Scientist: The target is FeoA, an iron transport protein from Azospirillaceae: MKLSTLRRGQQARIHQINASDSLTRKLLEMGLEEGMDVTLLHEGPIARDPIAIRIAGDRVIALRRRDADAIHLSPLS

The starting design is an antibody Fv: VH: QVQLVESGGGVVQPGRSLRLSCAASGFTFSLYSMHWVRQAPGKGLEWVALIDHDGEDKYYSDSVKGRFTISRDNSKNTLYLQLKSLRPDDTAVYYCVGEGFPIEGEEFNHWGQGTLVTVSS VL: DIQMTQSPSSLSASIGDRVTITCRASRHIENFLNWYQHKPGRAPKLLIYEASSLQAGVPSRFSGSGSGTDFTFTISSLQPEDFATYYCQQLYSYPLAFGGGTKVDIK

Structure prediction before any mutation:
Amino acid sequence: MKLSTLRRGQQARIHQINASDSLTRKLLEMGLEEGMDVTLLHEGPIARDPIAIRIAGDRVIALRRRDADAIHLSPLS
Amino acid sequence: QVQLVESGGGVVQPGRSLRLSCAASGFTFSLYSMHWVRQAPGKGLEWVALIDHDGEDKYYSDSVKGRFTISRDNSKNTLYLQLKSLRPDDTAVYYCVGEGFPIEGEEFNHWGQGTLVTVSS
Amino acid sequence: DIQMTQSPSSLSASIGDRVTITCRASRHIENFLNWYQHKPGRAPKLLIYEASSLQAGVPSRFSGSGSGTDFTFTISSLQPEDFATYYCQQLYSYPLAFGGGTKVDIK
Repeated sequence: MKLSTLRRGQQARIHQINASDSLTRKLLEMGLEEGMDVTLLHEGPIARDPIAIRIAGDRVIALRRRDADAIHLSPLS
Repeated sequence: QVQLVESGGGVVQPGRSLRLSCAASGFTFSLYSMHWVRQAPGKGLEWVALIDHDGEDKYYSDSVKGRFTISRDNSKNTLYLQLKSLRPDDTAVYYCVGEGFPIEGEEFNHWGQGTLVTVSS
Repeated sequence: DIQMTQSPSSLSASIGDRVTITCRASRHIENFLNWYQHKPGRAPKLLIYEASSLQAGVPSRFSGSGSGTDFTFTISSLQPEDFATYYCQQLYSYPLAFGGGTKVDIK
């Protein structure tokens, strides 16, 4: 499933980032890597954008849904 | 501690331009969408424009599309609204608004005090 | 574009009254609806978000309900500080839109 479809409070693992070179670099600079656990904290109150996610235990970052579409998830357990 | 302070309002003639600024502090500006909302004298609130957290997407009401430009500089924690081809019905108090995901269980929603733009001959 | 029809446009009420305001959306907006209080000379204040969630620091006499197209805002027992204009706003899709407002006056 894609990160853009994750529901509030749901946790999953980043399985694959399938993005252009520029978006991949942007995501890596924000600290997103394959194998990380991610939790959706909140969808933005305006048109469901941007989303707020927790990564690496306690970092919070914002992504727009169209960038999150490039991030494929696997379930935990 | 969240503060949004608008500036740049004033009295201008129709057809002229103004640039409004909104200085933000007390939060991580680059995580939040920012928008402008205005209220004309004796009228209700009207949404004007929004810019997303990183400045790549911009949205406008039909009443200002093609005349107003929203922008932001995340390195300066500042939101801008460029008002061109001003008309008398653009007369309003313009509010800077920050909106996004919650802090400690409350929705992030903060408004500045507004800046008055008066367009008259 | 989504249009928000807010009613009534004004009302008069006494302290202690129950006040009810409605908004209807021209299309389904899920729960992406906020309610604001606006007093002259002040910035608008968010009271209710996601149709029914009470903003922190807002008194519990304020409530919201509804989803989809029909939304209701209620003040259970009107207080002197509640005389203001109230607005709904849809945040589901661009362009964003406020309702026309409801002015709540003392009787």

Numbering runs sequentially along each chain. How does it sit?

Colleague: It has no convincing placement on the target. Every structure and outcome here is a computed estimate, presumably reasonable but unmeasured.

Scientist: The opening round makes heavy-chain P102R and I103V in CDR-H3, where neither residue has reliable contacts. How does recognition change?

Colleague: Predicted recognition improves, making this the incumbent. Arg102 hydrogen-bonds through its backbone to target His42 but lies near the like-charged Arg8, while Val103 makes no lasting contact. Neither mutation can be credited alone.

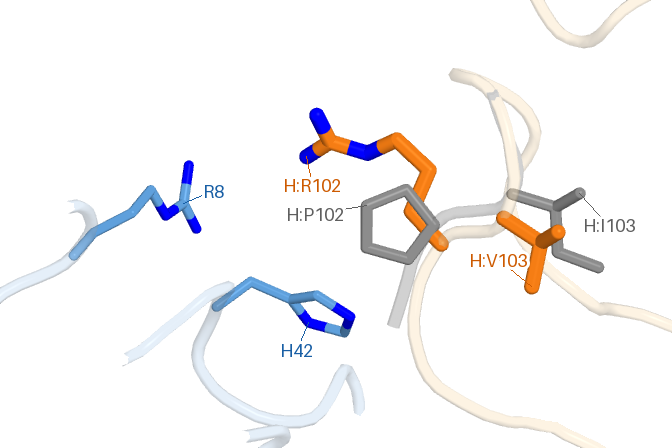
Heavy-chain P102R and I103V near target Arg8 and His42, with old side chains gray, new ones orange and target residues blue. Only one of the repeated predictions is pictured each time, with dashes for its possible hydrogen bonds; some don't hold up in repeat predictions, and the text doesn't count them.

Scientist: Heavy-chain Glu99 rests against target Ile46. How would binding shift with E99L plus R102P, replacing the arginine beside His42?

Colleague: It would likely weaken, so the incumbent stays. The pose becomes uncertain, leaving no contacts to explain why.

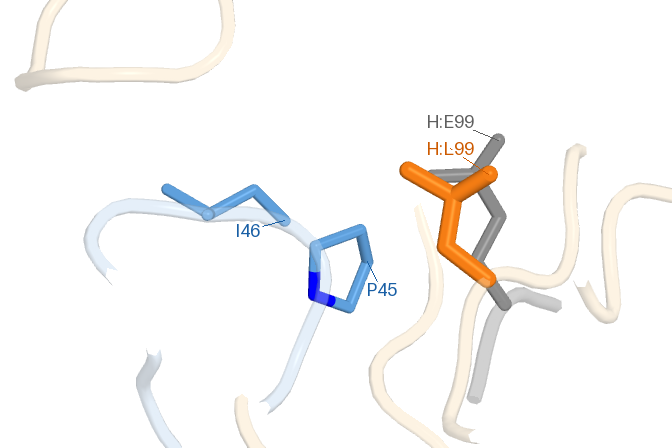
Heavy-chain E99L with target Pro45 and Ile46.

Scientist: Light-chain Glu50 grazes target Arg8, and Leu96 packs against Ile46. If E50P and L96S were the only differences, would binding stay the same?

Colleague: No, it is predicted to decrease, with no dependable pose. Serine may offer Ile46 too little nonpolar surface, or proline may distort CDR-L2.

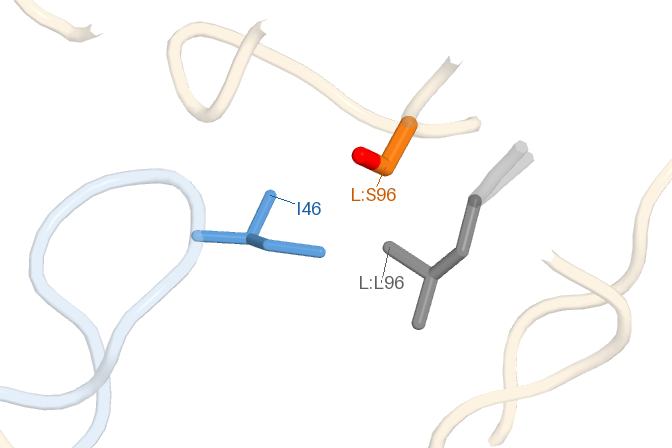
Light-chain L96S with target Ile46.

Scientist: Heavy-chain Glu56 forms salt bridges with target Lys26, Arg64 and Arg66. Light-chain Leu91 contacts Ile46 and hydrogen-bonds to Ala47, backbone to backbone. Do E56D and L91F improve complementarity?

Colleague: No, modelled binding worsens and the placement is unresolved. Aspartate might fall short of those partners, or phenylalanine might crowd the target loop.

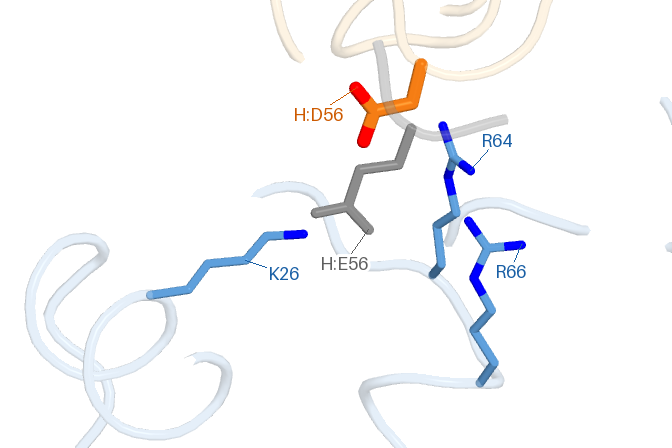
Heavy-chain E56D with target Lys26, Arg64 and Arg66.

Scientist: Heavy-chain Asp54 pairs with target Lys26 and Arg64, Phe101 lies against His42 and Ala52, and Arg102 bonds to His42. How do D54T, F101H and R102Y alter recognition?

Colleague: Predicted recognition worsens, and no clear pose emerges. Losing the acid or making the ring more polar could each contribute.

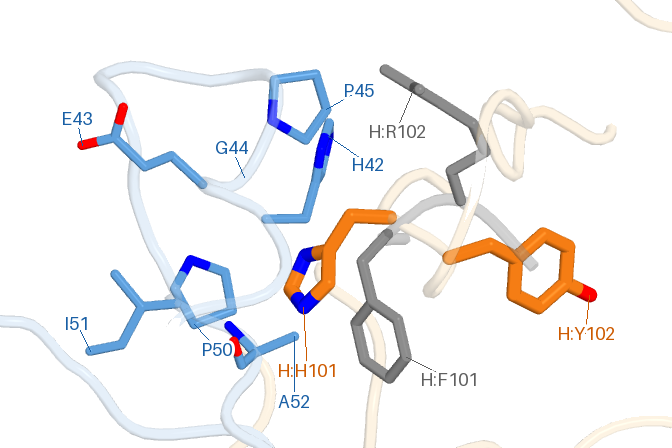
Heavy-chain F101H and R102Y near target His42, Pro50 and Ala52.

Scientist: Light-chain Glu30 forms a salt bridge with target Arg48, and Tyr92 brushes Ala47 and Arg48. What would E30F with Y92H do?

Colleague: Binding would probably weaken, and the orientation is uncertain. Phenylalanine cannot replace that charge pairing, though the histidine may also matter.

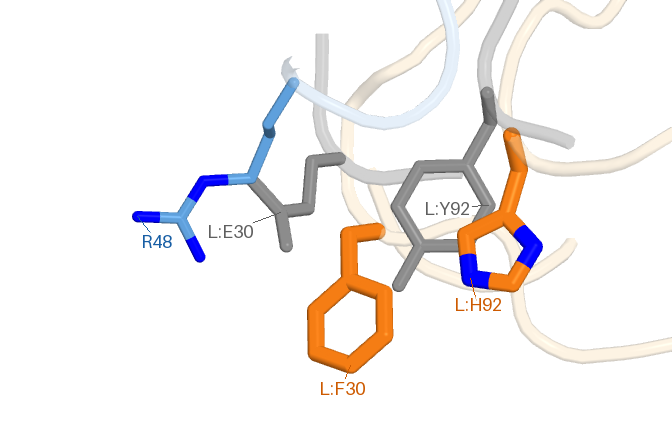
Light-chain E30F and Y92H with target Arg48.

Scientist: Heavy-chain Phe108 has no persistent target contact, while light-chain Phe32 leans on target Pro45 and Arg48. Would binding stay the same with F108P and F32L?

Colleague: No, predicted binding increases greatly, giving a new incumbent. Leu32 keeps Arg48, and Pro108 makes no steady contact. Heavy-chain Val103 now meets target His42, and light-chain Asn31 hydrogen-bonds to Arg48, although some contacts with Ile46, Ala47 and Arg66 disappear. Perhaps removing bulk lets the loops reseat, but either mutation could be responsible.

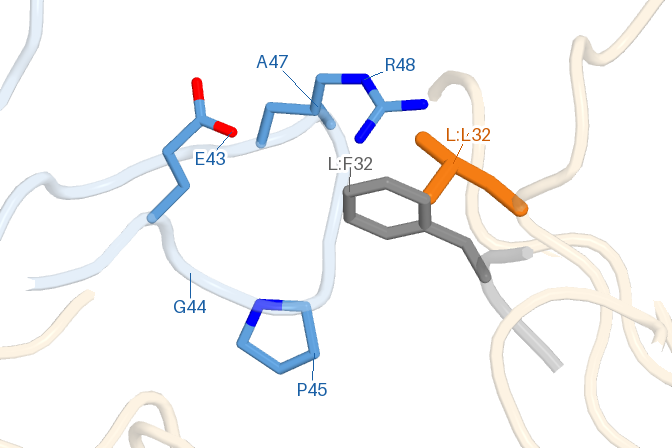
Light-chain F32L near target Pro45, Ala47 and Arg48.

Scientist: Heavy-chain Glu56 now pairs with target Lys26 and Arg64. Heavy-chain Phe101 nestles among target His42, Glu43, Gly44, Pro50, Ile51, Ala52 and Ala62. Do E56R and F101Y improve the fit?

Colleague: No, computed binding worsens. Arg56 gains a salt bridge with target Asp67 but faces positive Lys26 and Arg66. Tyr101 hydrogen-bonds to the Pro50 backbone yet loses Ile51 and Ala62. Repulsion and lost packing plausibly outweigh the new bonds.

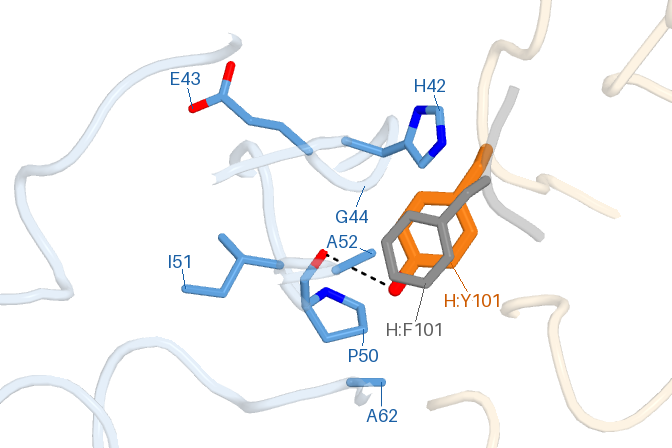
Heavy-chain F101Y among target His42, Pro50, Ile51, Ala52 and Ala62.

Scientist: Heavy-chain Gly100 just reaches target Pro45, and light-chain Leu96 still contacts Ile46. How do G100D and L96Q affect recognition?

Colleague: It worsens sharply in the prediction, with no trustworthy pose. Both put polar groups beside nonpolar target residues, which may be costly.

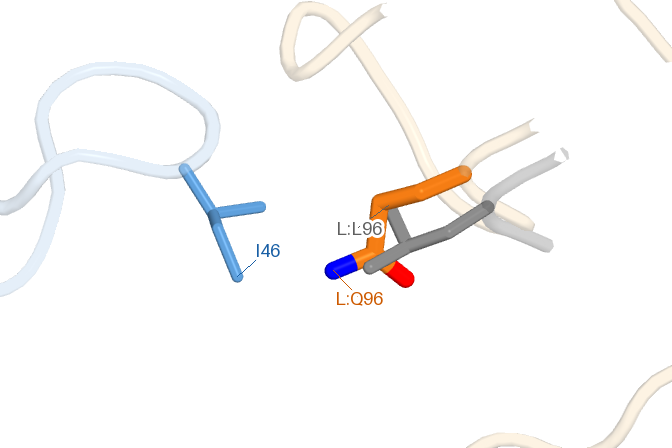
Light-chain L96Q with target Ile46.

Scientist: How would binding shift with heavy-chain G100L alone, at that same spot by Pro45?

Colleague: It would likely weaken. Leucine still only skims target Pro45, and heavy-chain Phe101 loses Ala62. The loop may need glycine's small size or flexibility to seat that ring.

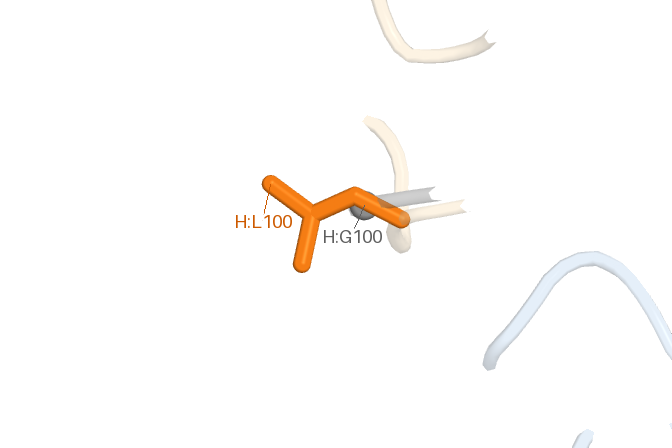
Heavy-chain G100L, with no target residue close enough to draw.

Scientist: Would binding hold steady with heavy-chain G100F plus light-chain L91D, replacing that glycine and the leucine against target Ile46 and Ala47?

Colleague: No, it is expected to fall steeply, and the pose is undefined. Bulk may again disturb CDR-H3, while aspartate is a poor partner for isoleucine.

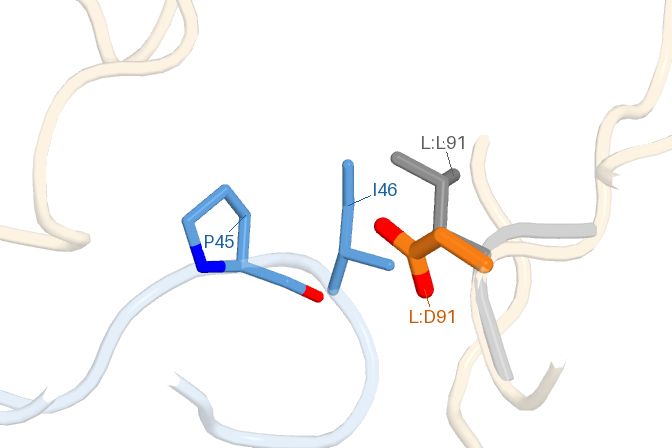
Light-chain L91D with target Pro45 and Ile46.

Scientist: Heavy-chain Arg102 retains its backbone bond to target His42. Does R102P by itself improve complementarity?

Colleague: Yes, predicted binding improves, and this becomes the incumbent. Pro102 packs against His42, though heavy-chain Val103 loses its packing there. Heavy-chain Leu31, Leu50 and His53 gain contacts with target Val60, Ile46 and Arg64, respectively. Proline may stiffen the loop favorably in this background, which casts suspicion on E99L in round two.

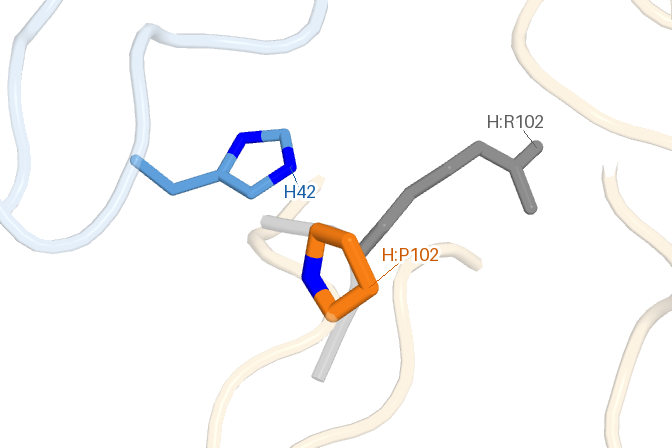
Heavy-chain R102P with target His42.

Scientist: Heavy-chain Asp52 forms a salt bridge with target Arg64, and Val103 grazes Leu41 and His42. Light-chain Tyr94 contacts Ile46. How do D52W, V103I and Y94H change recognition?

Colleague: Modelled recognition improves, so all three carry forward. Trp52 spreads over target Ile46, Asp49, Pro50 and Arg64, Ile103 packs against Leu41 and His42, and His94 has no stable contact. Light-chain Leu91 gains Pro45. The broader packing may repay the Arg64 salt bridges lost from heavy-chain positions 52, 54 and 56, though no mutation is isolated.

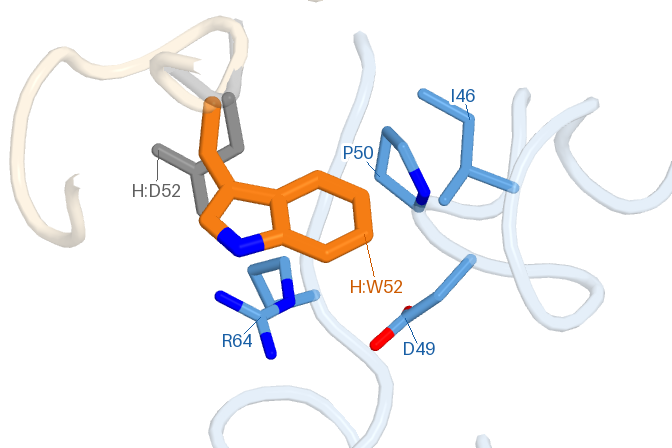
Heavy-chain D52W with target Ile46, Asp49, Pro50 and Arg64.

Scientist: Heavy-chain Phe101 occupies its patch between target His42 and Ala62, and light-chain Asn31 hydrogen-bonds to Arg48. How would F101L with N31R shift binding?

Colleague: It would probably weaken greatly. Leu101 misses Ala62, Arg31 finds no steady partner, and heavy-chain Leu31 and Ile103 lose packing. Leucine may underfill the patch, and arginine seems ill-suited beside target Arg48.

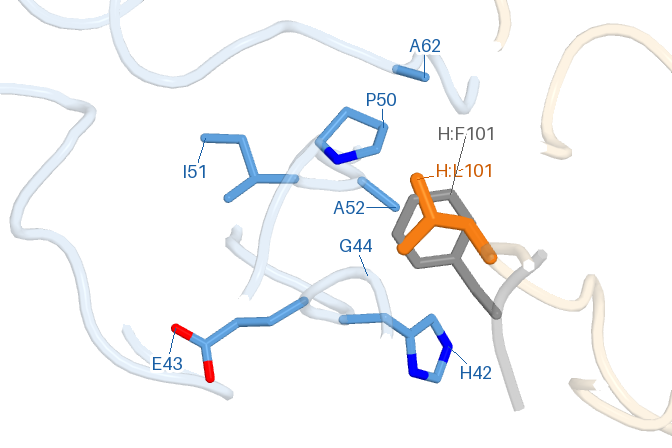
Heavy-chain F101L among target His42, Pro50, Ala52 and Ala62.

Scientist: Heavy-chain Leu31 covers target Val60, Ile61 and Ala62, while Asp54 pairs with Lys26, near Asp67. With L31V and D54N, would binding be unchanged?

Colleague: No, the prediction drops substantially. Val31 reaches only Ala62, and Asn54 scarcely meets Lys26. Heavy-chain His53 loses its hydrogen bond to the target's Ala62 backbone, and Ile103 loses His42. Shorter reach and lost charge may together loosen the interface.

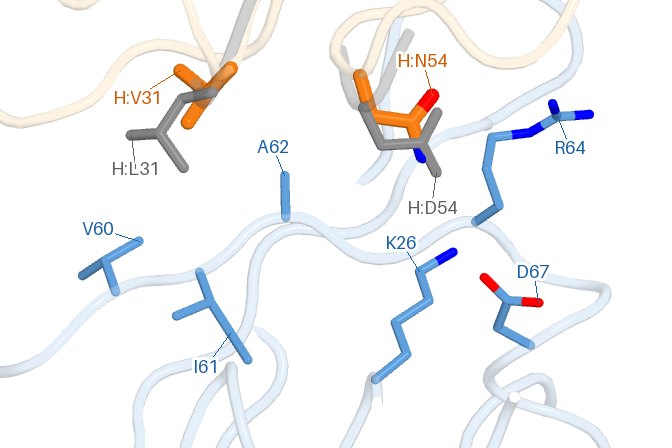
Heavy-chain L31V and D54N near target Lys26, Val60, Ile61 and Ala62.

Scientist: Heavy-chain Pro102 sits against target His42. Does P102D improve complementarity?

Colleague: No, predicted binding worsens. Aspartate still packs there, so the contacts don't explain it. Lost rigidity is one possibility.

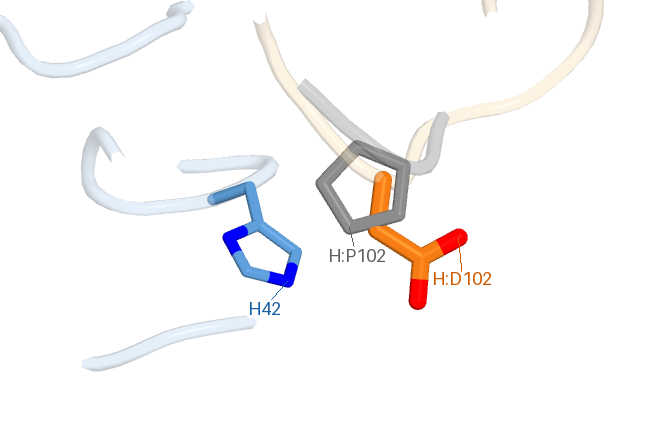
Heavy-chain P102D with target His42.

Scientist: Which design comes out best overall?

Colleague: The incumbent from round thirteen, with a confident interface and far better predicted binding than the start: VH: QVQLVESGGGVVQPGRSLRLSCAASGFTFSLYSMHWVRQAPGKGLEWVALIWHDGEDKYYSDSVKGRFTISRDNSKNTLYLQLKSLRPDDTAVYYCVGEGFPIEGEEPNHWGQGTLVTVSS VL: DIQMTQSPSSLSASIGDRVTITCRASRHIENLLNWYQHKPGRAPKLLIYEASSLQAGVPSRFSGSGSGTDFTFTISSLQPEDFATYYCQQLYSHPLAFGGGTKVDIK

It carries heavy-chain D52W and F108P and light-chain F32L and Y94H. Heavy-chain positions 102 and 103 are back to their original residues.

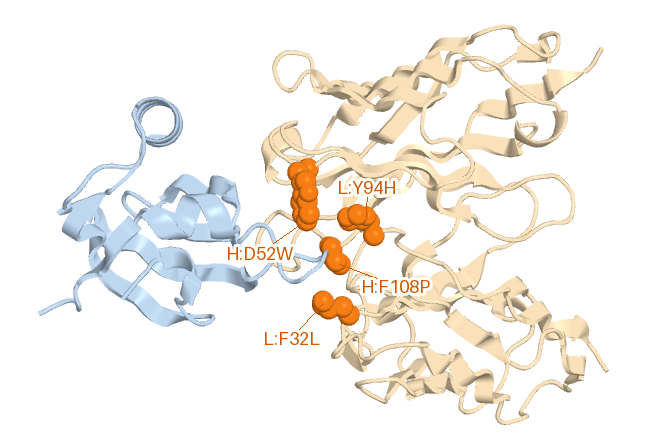
The final complex, with the target pale blue, the binder pale orange and side chains differing from the start as orange spheres.

Scientist: So what does this target want?

Colleague: The predictions favor nonpolar packing around the target loop from Gly44 to Pro50 and its neighboring strands. Heavy-chain Phe101 and Trp52 supply broad aromatic faces, Leu31 covers target Val60 to Ala62, and Pro102 and Ile103 meet His42. Heavy-chain His53 bonds to the Ala62 backbone. Heavy-chain Leu50 and Glu99 and light-chain Leu91 and Leu96 surround target Ile46.

Around that core, they favor acids at heavy-chain 54, 56 and 57 facing target Lys26, Arg64 and Arg66, with light-chain Glu30, Asn31 and Leu32 holding Arg48.

They disfavor replacing heavy-chain Gly100 or Phe101, putting polar side chains at light-chain 91 or 96, and adding positive charge beside the target's basic residues. Most mutations came in groups, so the clearest evidence is for heavy-chain Gly100 and Pro102, the positions changed singly.